The target is a YlxR family protein from Chloroflexota. Its binding site is rich in arginine and spans strands, loops and part of a helix. The design set against it is a helical minibinder of 94 residues.

Target sequence: MARRGSGRVKHIPQRMCIACRESADKRSLVRIVRTDAGVQVDPSGKMPGRGAYLHARQECWTRALEINAIPRALRTQLTPADRQRLEAYAEQLAEQARTN

Starting binder: SEEEKLKKLKEKAIKLGEELVKLSKNSPKEIRKWIRDVRDDFKEATSIFALINSVDMAINAAQHQVNEAENKELKEKFKKILKKLKEILDELEQ

Here is the predicted structure of the unmutated complex.
């Protein structure tokens, strides 16, 4: 007989950041998604399309772009527009960290 | 064992992925590609954590198909798949 509370629904889903390959609480990660309009940042986590996760910190985004982790994870190539969009988001994360 | 848990749940996930592909044949091209990727991810998973990630993505895809279903019968078929995927995820995360 399963014990109440110990084998149930207490787990926060864990996902892997594609840059550093460390697991984290899914809620602490930012989803990116492959769409007809290119690779998008998906804060809601509900945009349709193949997704991947990155930590909400610039270092992981910069690394993912440097090692081409994003094309592999999303099974697509990044356009210059995609790259610019991802870089802009990474800078936004850096700005947020400085205003902590 | 972890190996038996992975094998059992992976087999269940693959069957659901194949059904998703079958039921999605009239969906837009990019949606069909996404659904095939989901099915293939199940086949390629070699660890509990990899399967968790794949099933989570499949839940997103199944939910999308529920929302976009052309008729009630198709919507109910996608809802059944969604429910089973959520059950698999719960077992994986125990």
């Amino acid at each position: 007989m399963a014990r109440r509370g110990s084998g149930r629904v207490k787990h926060i889903p864990q996902r892997m950041c594609i840059a550093c390959r460390e697991s984290a609480d899914k809620r602490s990660l930012v989803r990116i998604v492959r769409t007809d309009a290119g690779v998008q940042v998906d804060p809601s986590g509900k945009m349709p399309g193949r997704g991947a996760y990155l930590h909400a910190r610039q270092e992981c985004w910069t690394r993912a772009l440097e090692i081409n982790a994003i094309p592999r994870a999303l099974r697509t190539q990044l356009t210059p527009a995609d790259r610019q969009r991802l870089e802009a988001y990474a800078e936004q994360l850096a700005e947020q960290a400085r205003t902590n | 064992s972890e190996e038996e848990k992975l094998k059992k749940l992976k087999e269940k996930a693959i069957k659901l992925g194949e059904e998703l592909v079958k039921l999605s044949k009239n969906s837009p091209k990019e949606i069909r590609k996404w659904i095939r990727d989901v099915r293939d991810d199940f086949k390629e998973a070699t660890s509990i954590f990899a399967l968790i990630n794949s099933v989570d993505m499949a839940i997103n895809a199944a939910q999308h198909q529920v929302n976009e279903a052309e008729n009630k019968e198709l919507k109910e078929k996608f809802k059944k798949i969604l429910k089973k995927l959520k059950e698999i995820l719960d077992e994986l995360e125990q």

The binder's helices 2 and 3 make most of the starting interface. Helix 2 faces the target's R34, P48, G49, R50 and R75, while helix 3 reaches its R15, M16, K26 and Y53.

All structures here are predicted, and every effect comes from a computed assessment of the interface rather than a measurement. Each mutation is in the binder, and each mutant is compared with the reference, the best design so far.

## Positions 40 and 53

What does D40S+N53D do? Predicted binding is about the same, so the starting design remains the reference. On helix 2, serine only grazes the target's R75, as aspartate does. On helix 3, position 53 stays at the edge of the target's R15, and the new acid forms no salt bridge.

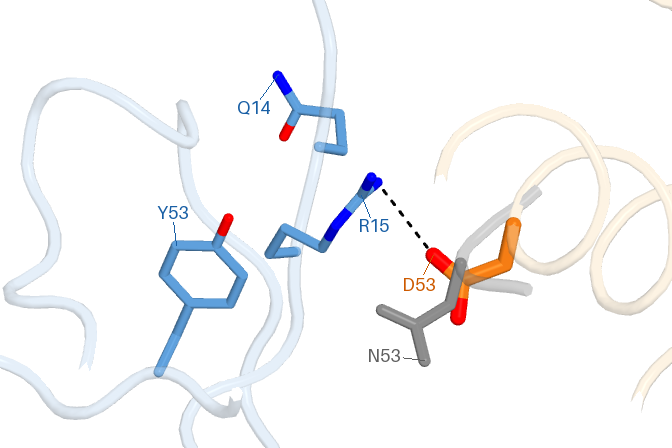
N53D near the target's Q14, R15 and Y53, with the old side chain gray, the new one orange and target residues blue. In every panel, a dashed line is a polar contact in that particular model; some don't hold up in repeat predictions, and the text doesn't count them.

## Positions 33, 56 and 93

How does K33A+D56M+E93Q fare? It is expected to be a much weaker binder, and the model cannot place it reliably. K33A removes a positive charge near the target's R34. However, D56 on helix 3 forms salt bridges with the target's R15 and K26, and E93 on helix 4 also pairs with R15. Neutralizing these acids may be the cost, though the effects cannot be separated.

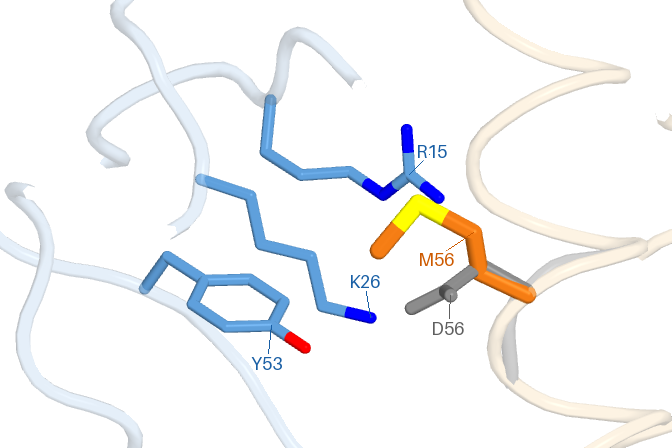
D56M laid onto the earlier pose, with the target's R15, K26 and Y53.

## Position 37

Can D37N stand in for the acid on helix 2? Predicted affinity falls sharply, leaving no trustworthy pose. The binder's D37 forms salt bridges with the target's R34 and R75 and rests against its R50. Asparagine is nearly the same shape but neutral, which suggests that charge matters among these arginines.

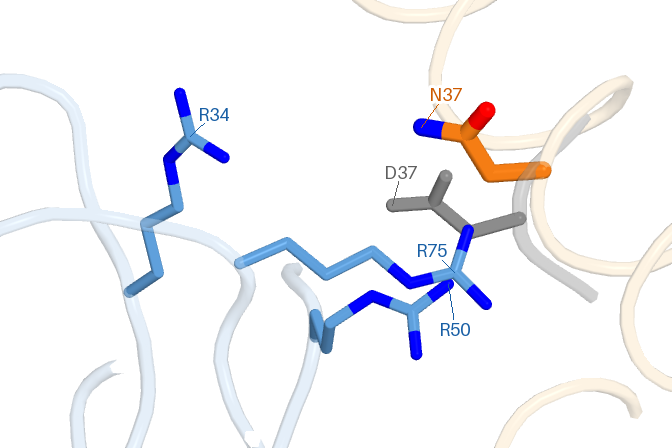
D37N with the target's R34, R50 and R75.

## Position 57

What follows from M57D? Predicted binding is much stronger, and this mutant becomes the reference. Methionine on helix 3 only brushes the target's G51. Aspartate hydrogen-bonds to that glycine's backbone and lies against the target's R50, forming a salt bridge, so it probably satisfies polar groups that methionine cannot. Meanwhile the binder's K33 gains a hydrogen bond to the backbone of the target's R75, and D37 trades its salt bridge with R75 for packing.

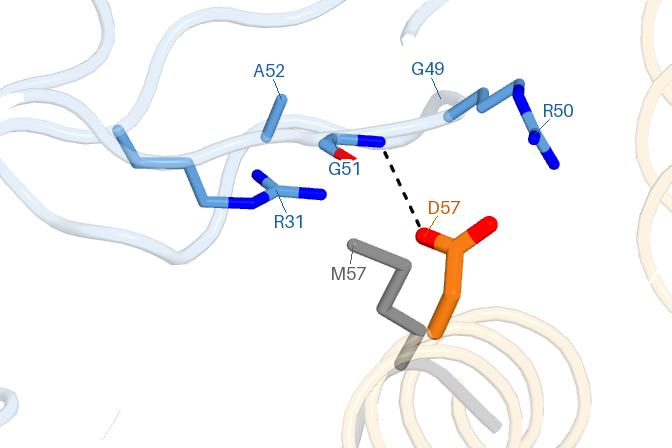
M57D with the target's R31, G49, R50, G51 and A52.

## Positions 49, 60 and 93

What happens with F49Y+N60D+E93R? The combination is expected to help, and all three mutations enter the reference. On helix 3, Y49 keeps phenylalanine's contact with the target's M16 and adds R21. Where N60 hardly reaches the target's R31, D60 forms salt bridges with R15, K26 and R31 and hydrogen-bonds to the target's Y53. R93 gives up the salt bridge to the target's R15, instead meeting its Q14 backbone and S23.

The pose also shifts. The binder's I52 now packs against the target's M16, and D56 hydrogen-bonds to the M16 backbone, while helix 2 loses some polar contacts. No single mutation can take the credit from this mutant alone.

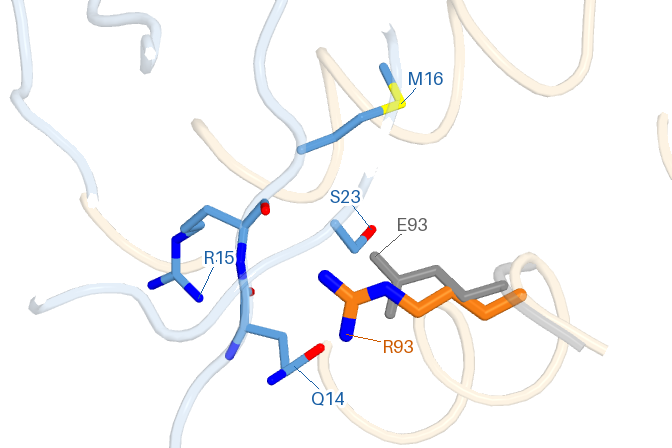
E93R with the target's Q14, R15, M16 and S23, the old binder laid onto the new pose.

## Positions 33, 56 and 60

What is the effect of the aromatic set K33Y+D56W+D60W? It is expected to hurt badly, and no dependable pose emerges. Tyrosine replaces a lysine near the target's R34. The tryptophans remove D56's backbone hydrogen bond and D60's salt bridges, so lost polar pairing and added bulk are both plausible causes.

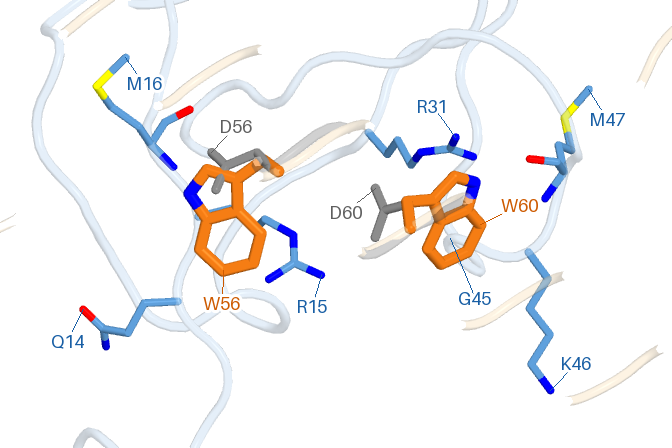
D60W and D56W laid onto the earlier pose, near the target's R15, M16 and R31.

## Position 34

How does the binder respond to W34M? Predicted binding is far weaker, with its placement uncertain. The binder's W34, on helix 2, lies against the target's P48, G49 and R50 and hydrogen-bonds to the G49 backbone. Methionine is also hydrophobic, but lacks the broad ring and NH group that seem to suit this loop.

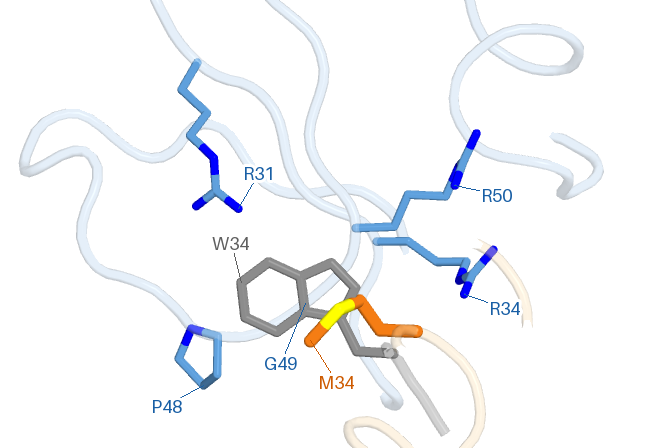
W34M with the target's R31, R34, P48, G49 and R50.

## Position 53

What does N53L change? Predicted affinity rises, and the mutation is carried forward. Asparagine makes only glancing contact with the target's M16 and I18, whereas leucine packs against both. The likely gain is the covering of a nonpolar patch in an otherwise highly charged site.

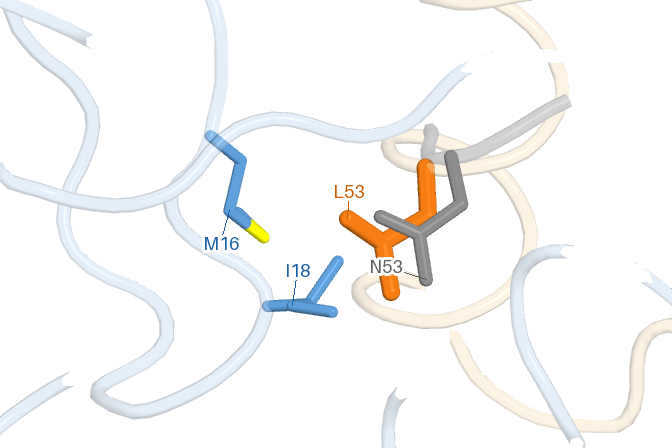
N53L with the target's M16 and I18.

## Positions 30, 69 and 93

Does E30S+A69E+R93N make a difference? Predicted binding is essentially unchanged, and the reference stands. Binder positions 30, on helix 2, and 69, in a loop, have no lasting contact with the target before or after. N93 keeps arginine's hydrogen bond to the target's S23 but lets go of Q14, a contact that appears dispensable.

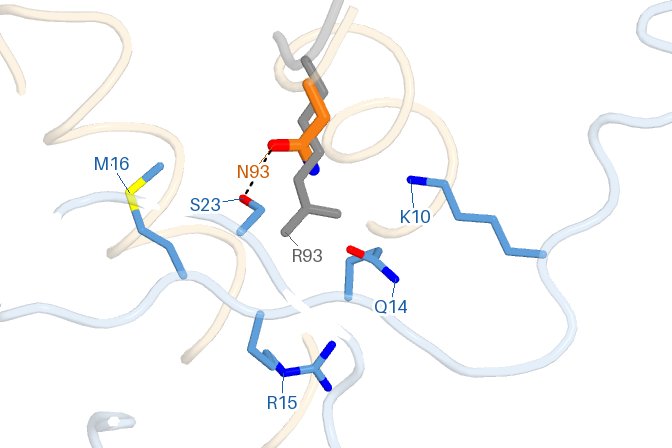
R93N with the target's K10, Q14, R15, M16 and S23.

## Position 60

What comes of D60V? This mutant is expected to be a far weaker binder. Aspartate pairs with the target's R15, K26 and R31 and hydrogen-bonds to its Y53, while valine merely skims R31, G45 and Y53. A nonpolar side chain presumably leaves this positive cluster without a partner, and a new salt bridge from the binder's D37 to the target's R50 does not compensate.

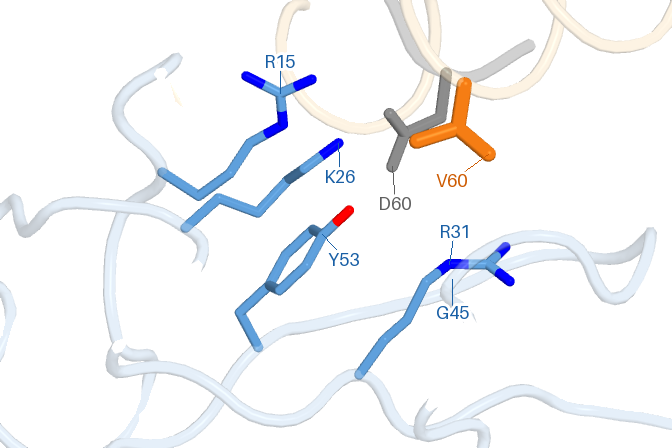
D60V with the target's R15, K26, R31, G45 and Y53.

## Positions 30 and 93

How does E30Q+R93E compare? Predicted affinity holds about level, so neither mutation is kept. The binder's position 30 still has no persistent partner. E93 loses contact with the target's Q14 but retains the hydrogen bond to S23, suggesting that this position accepts either charge.

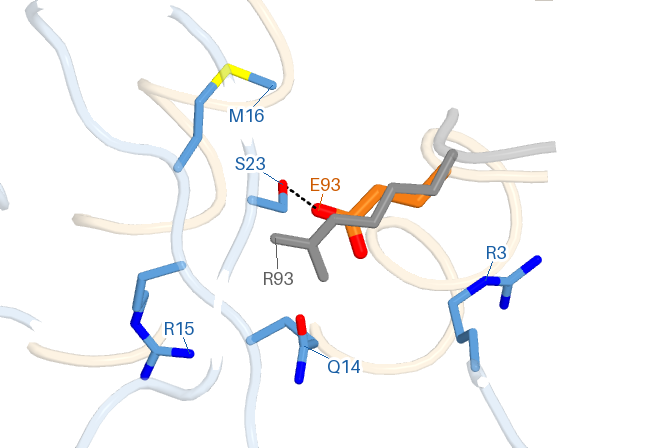
R93E with the target's R3, Q14, R15, M16 and S23.

## Positions 33 and 41

What does K33F+D41L bring? The pair is expected to hurt. Phenylalanine removes the positive charge near the target's R34 but finds no contact of its own. Further along helix 2, L41 still touches the target's R50 and R75 but cannot form D41's salt bridges to them. That loss is the likelier cause, although neither mutation is tested alone.

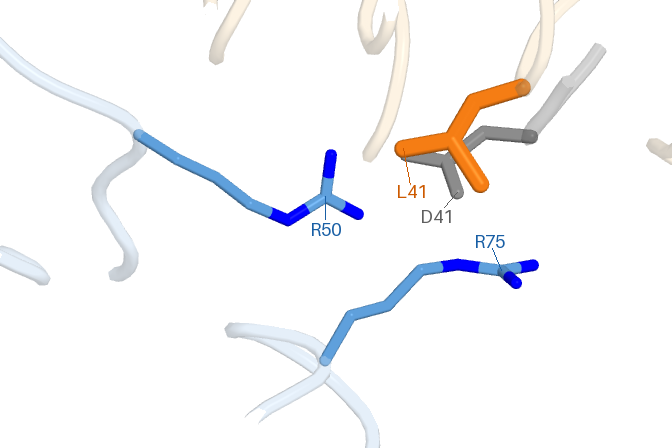
D41L with the target's R50 and R75.

## Position 56

What happens when D56K reverses a charge? Predicted binding becomes much weaker. Lysine still lies against the target's R15, but aspartate's hydrogen bond to the M16 backbone disappears, as does the packing of the binder's L53 on M16. A positive charge beside arginine probably adds repulsion to those losses.

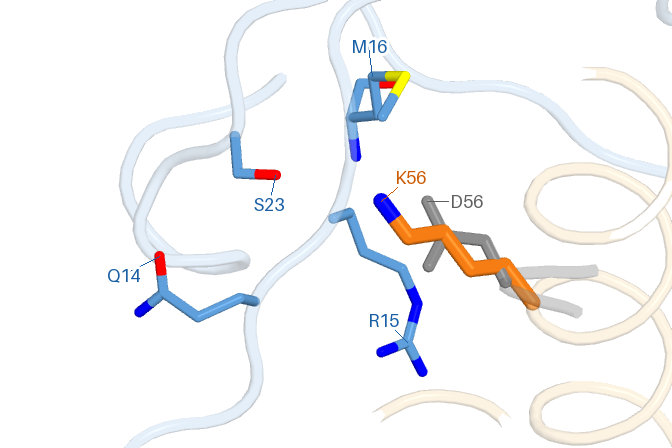
D56K with the target's Q14, R15, M16 and S23.

## Positions 37 and 93

Where does D37E+R93E lead? It is expected to be a stronger binder and becomes the reference. In the preceding reference, D37 has a salt bridge to the target's R34 and packs against R50 and R75. The longer E37 keeps these and adds a salt bridge to R50. E93 again holds the target's S23 and releases Q14. Since R93E makes little difference alongside E30Q, glutamate's reach at 37 is the more plausible explanation, though it is not isolated.

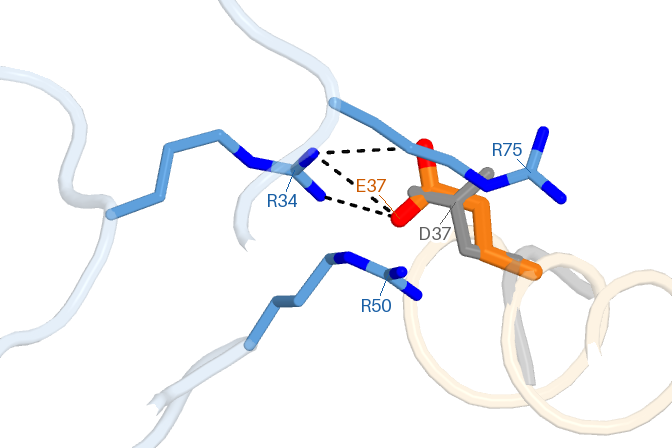
D37E with the target's R34, R50 and R75.

## A ring at position 37

What does E37Y do among the same arginines? Predicted affinity drops steeply. Tyrosine hydrogen-bonds to the target's R34 and packs against R34 and R50, but glutamate's salt bridges are gone. As with asparagine earlier, a neutral polar group seems a poor substitute for negative charge.

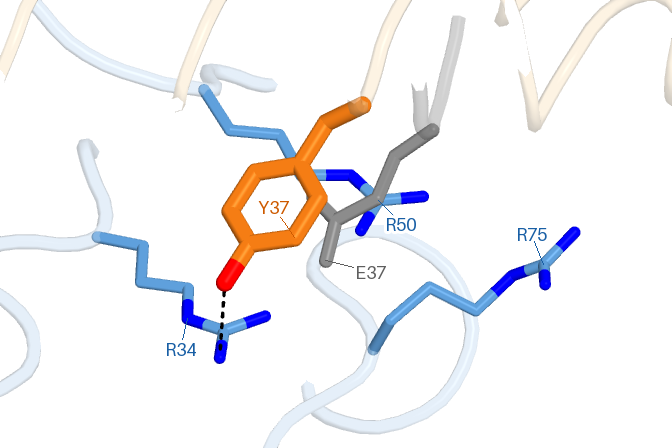
E37Y with the target's R34, R50 and R75.

## An amide at position 60

How much does D60N matter? It is expected to hurt greatly. Asparagine only grazes the target's R15, R31 and Y53, losing aspartate's salt bridges and hydrogen bond. Because the shape hardly changes, charge is the likely requirement. This reversal also supports N60D as a contributor to the earlier three-mutation gain.

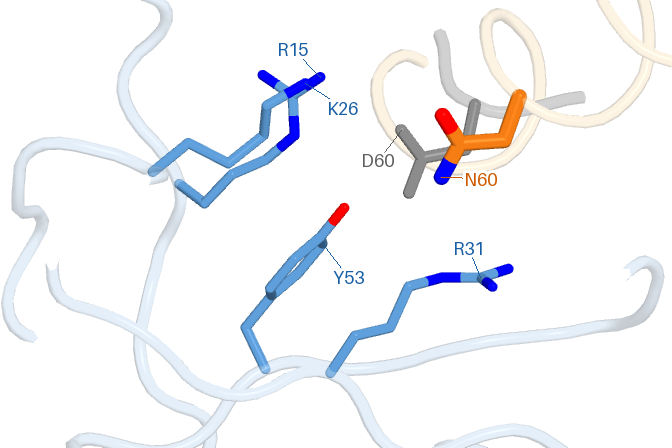
D60N with the target's R15, K26, R31 and Y53.

## A charge at position 53

What is the result of L53K? Predicted binding is far weaker. Leucine's packing on the target's M16 and I18 vanishes, and lysine finds no stable contact. Asparagine and aspartate fare alike here in the starting design, so polarity alone may not explain so large a drop; positive charge near a positive target probably contributes.

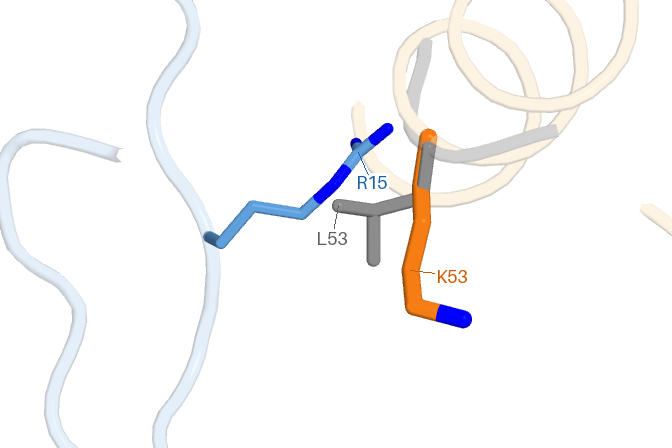
L53K with the target's R15, the old binder laid onto the new pose.

## What the target wants

The best design carries D37E+F49Y+N53L+M57D+N60D, with position 93 back at its original glutamate. Its predicted binding is much stronger than that of the starting design, and its interface is modelled with confidence.

Final binder: SEEEKLKKLKEKAIKLGEELVKLSKNSPKEIRKWIREVRDDFKEATSIYALILSVDDAIDAAQHQVNEAENKELKEKFKKILKKLKEILDELEQ

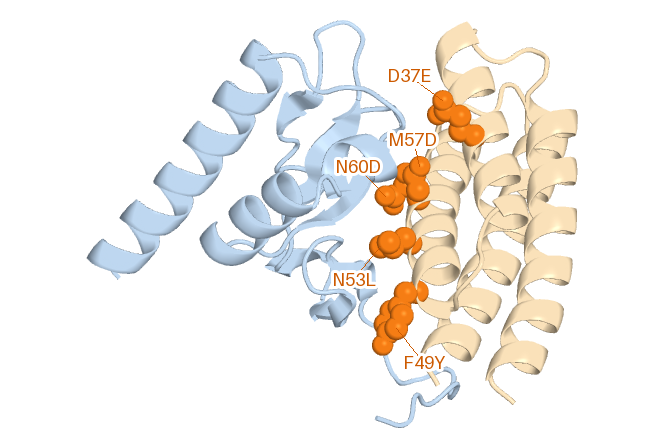
The final complex, target pale blue and binder pale orange, with side chains that differ from the start as orange spheres.

The predictions favor acids placed directly against the target's basic residues and exposed backbone. On binder helix 3, aspartate suits position 60, facing the target's R15, K26, R31 and Y53, and positions 56 and 57, which hydrogen-bond to the backbone at the target's M16 and G51. On helix 2, position 37 needs an acid, probably glutamate, to pair with the target's R34 and R50. An acid also looks preferable at 41, facing the target's R50 and R75.

Beside these charges, the predictions favor tryptophan at binder position 34 against the target's P48 loop, and leucine at 53 against its M16 and I18. The binder's Y49 and I52 also cover M16, though their individual value is untested. Binder positions 30, 40, 69 and 93 appear tolerant of the changes tried.

The changes to avoid, by these predictions, are neutralizing binder positions 37 or 60, even with a similarly shaped amide, replacing the ring at 34 with methionine, and putting lysine at 53 or 56.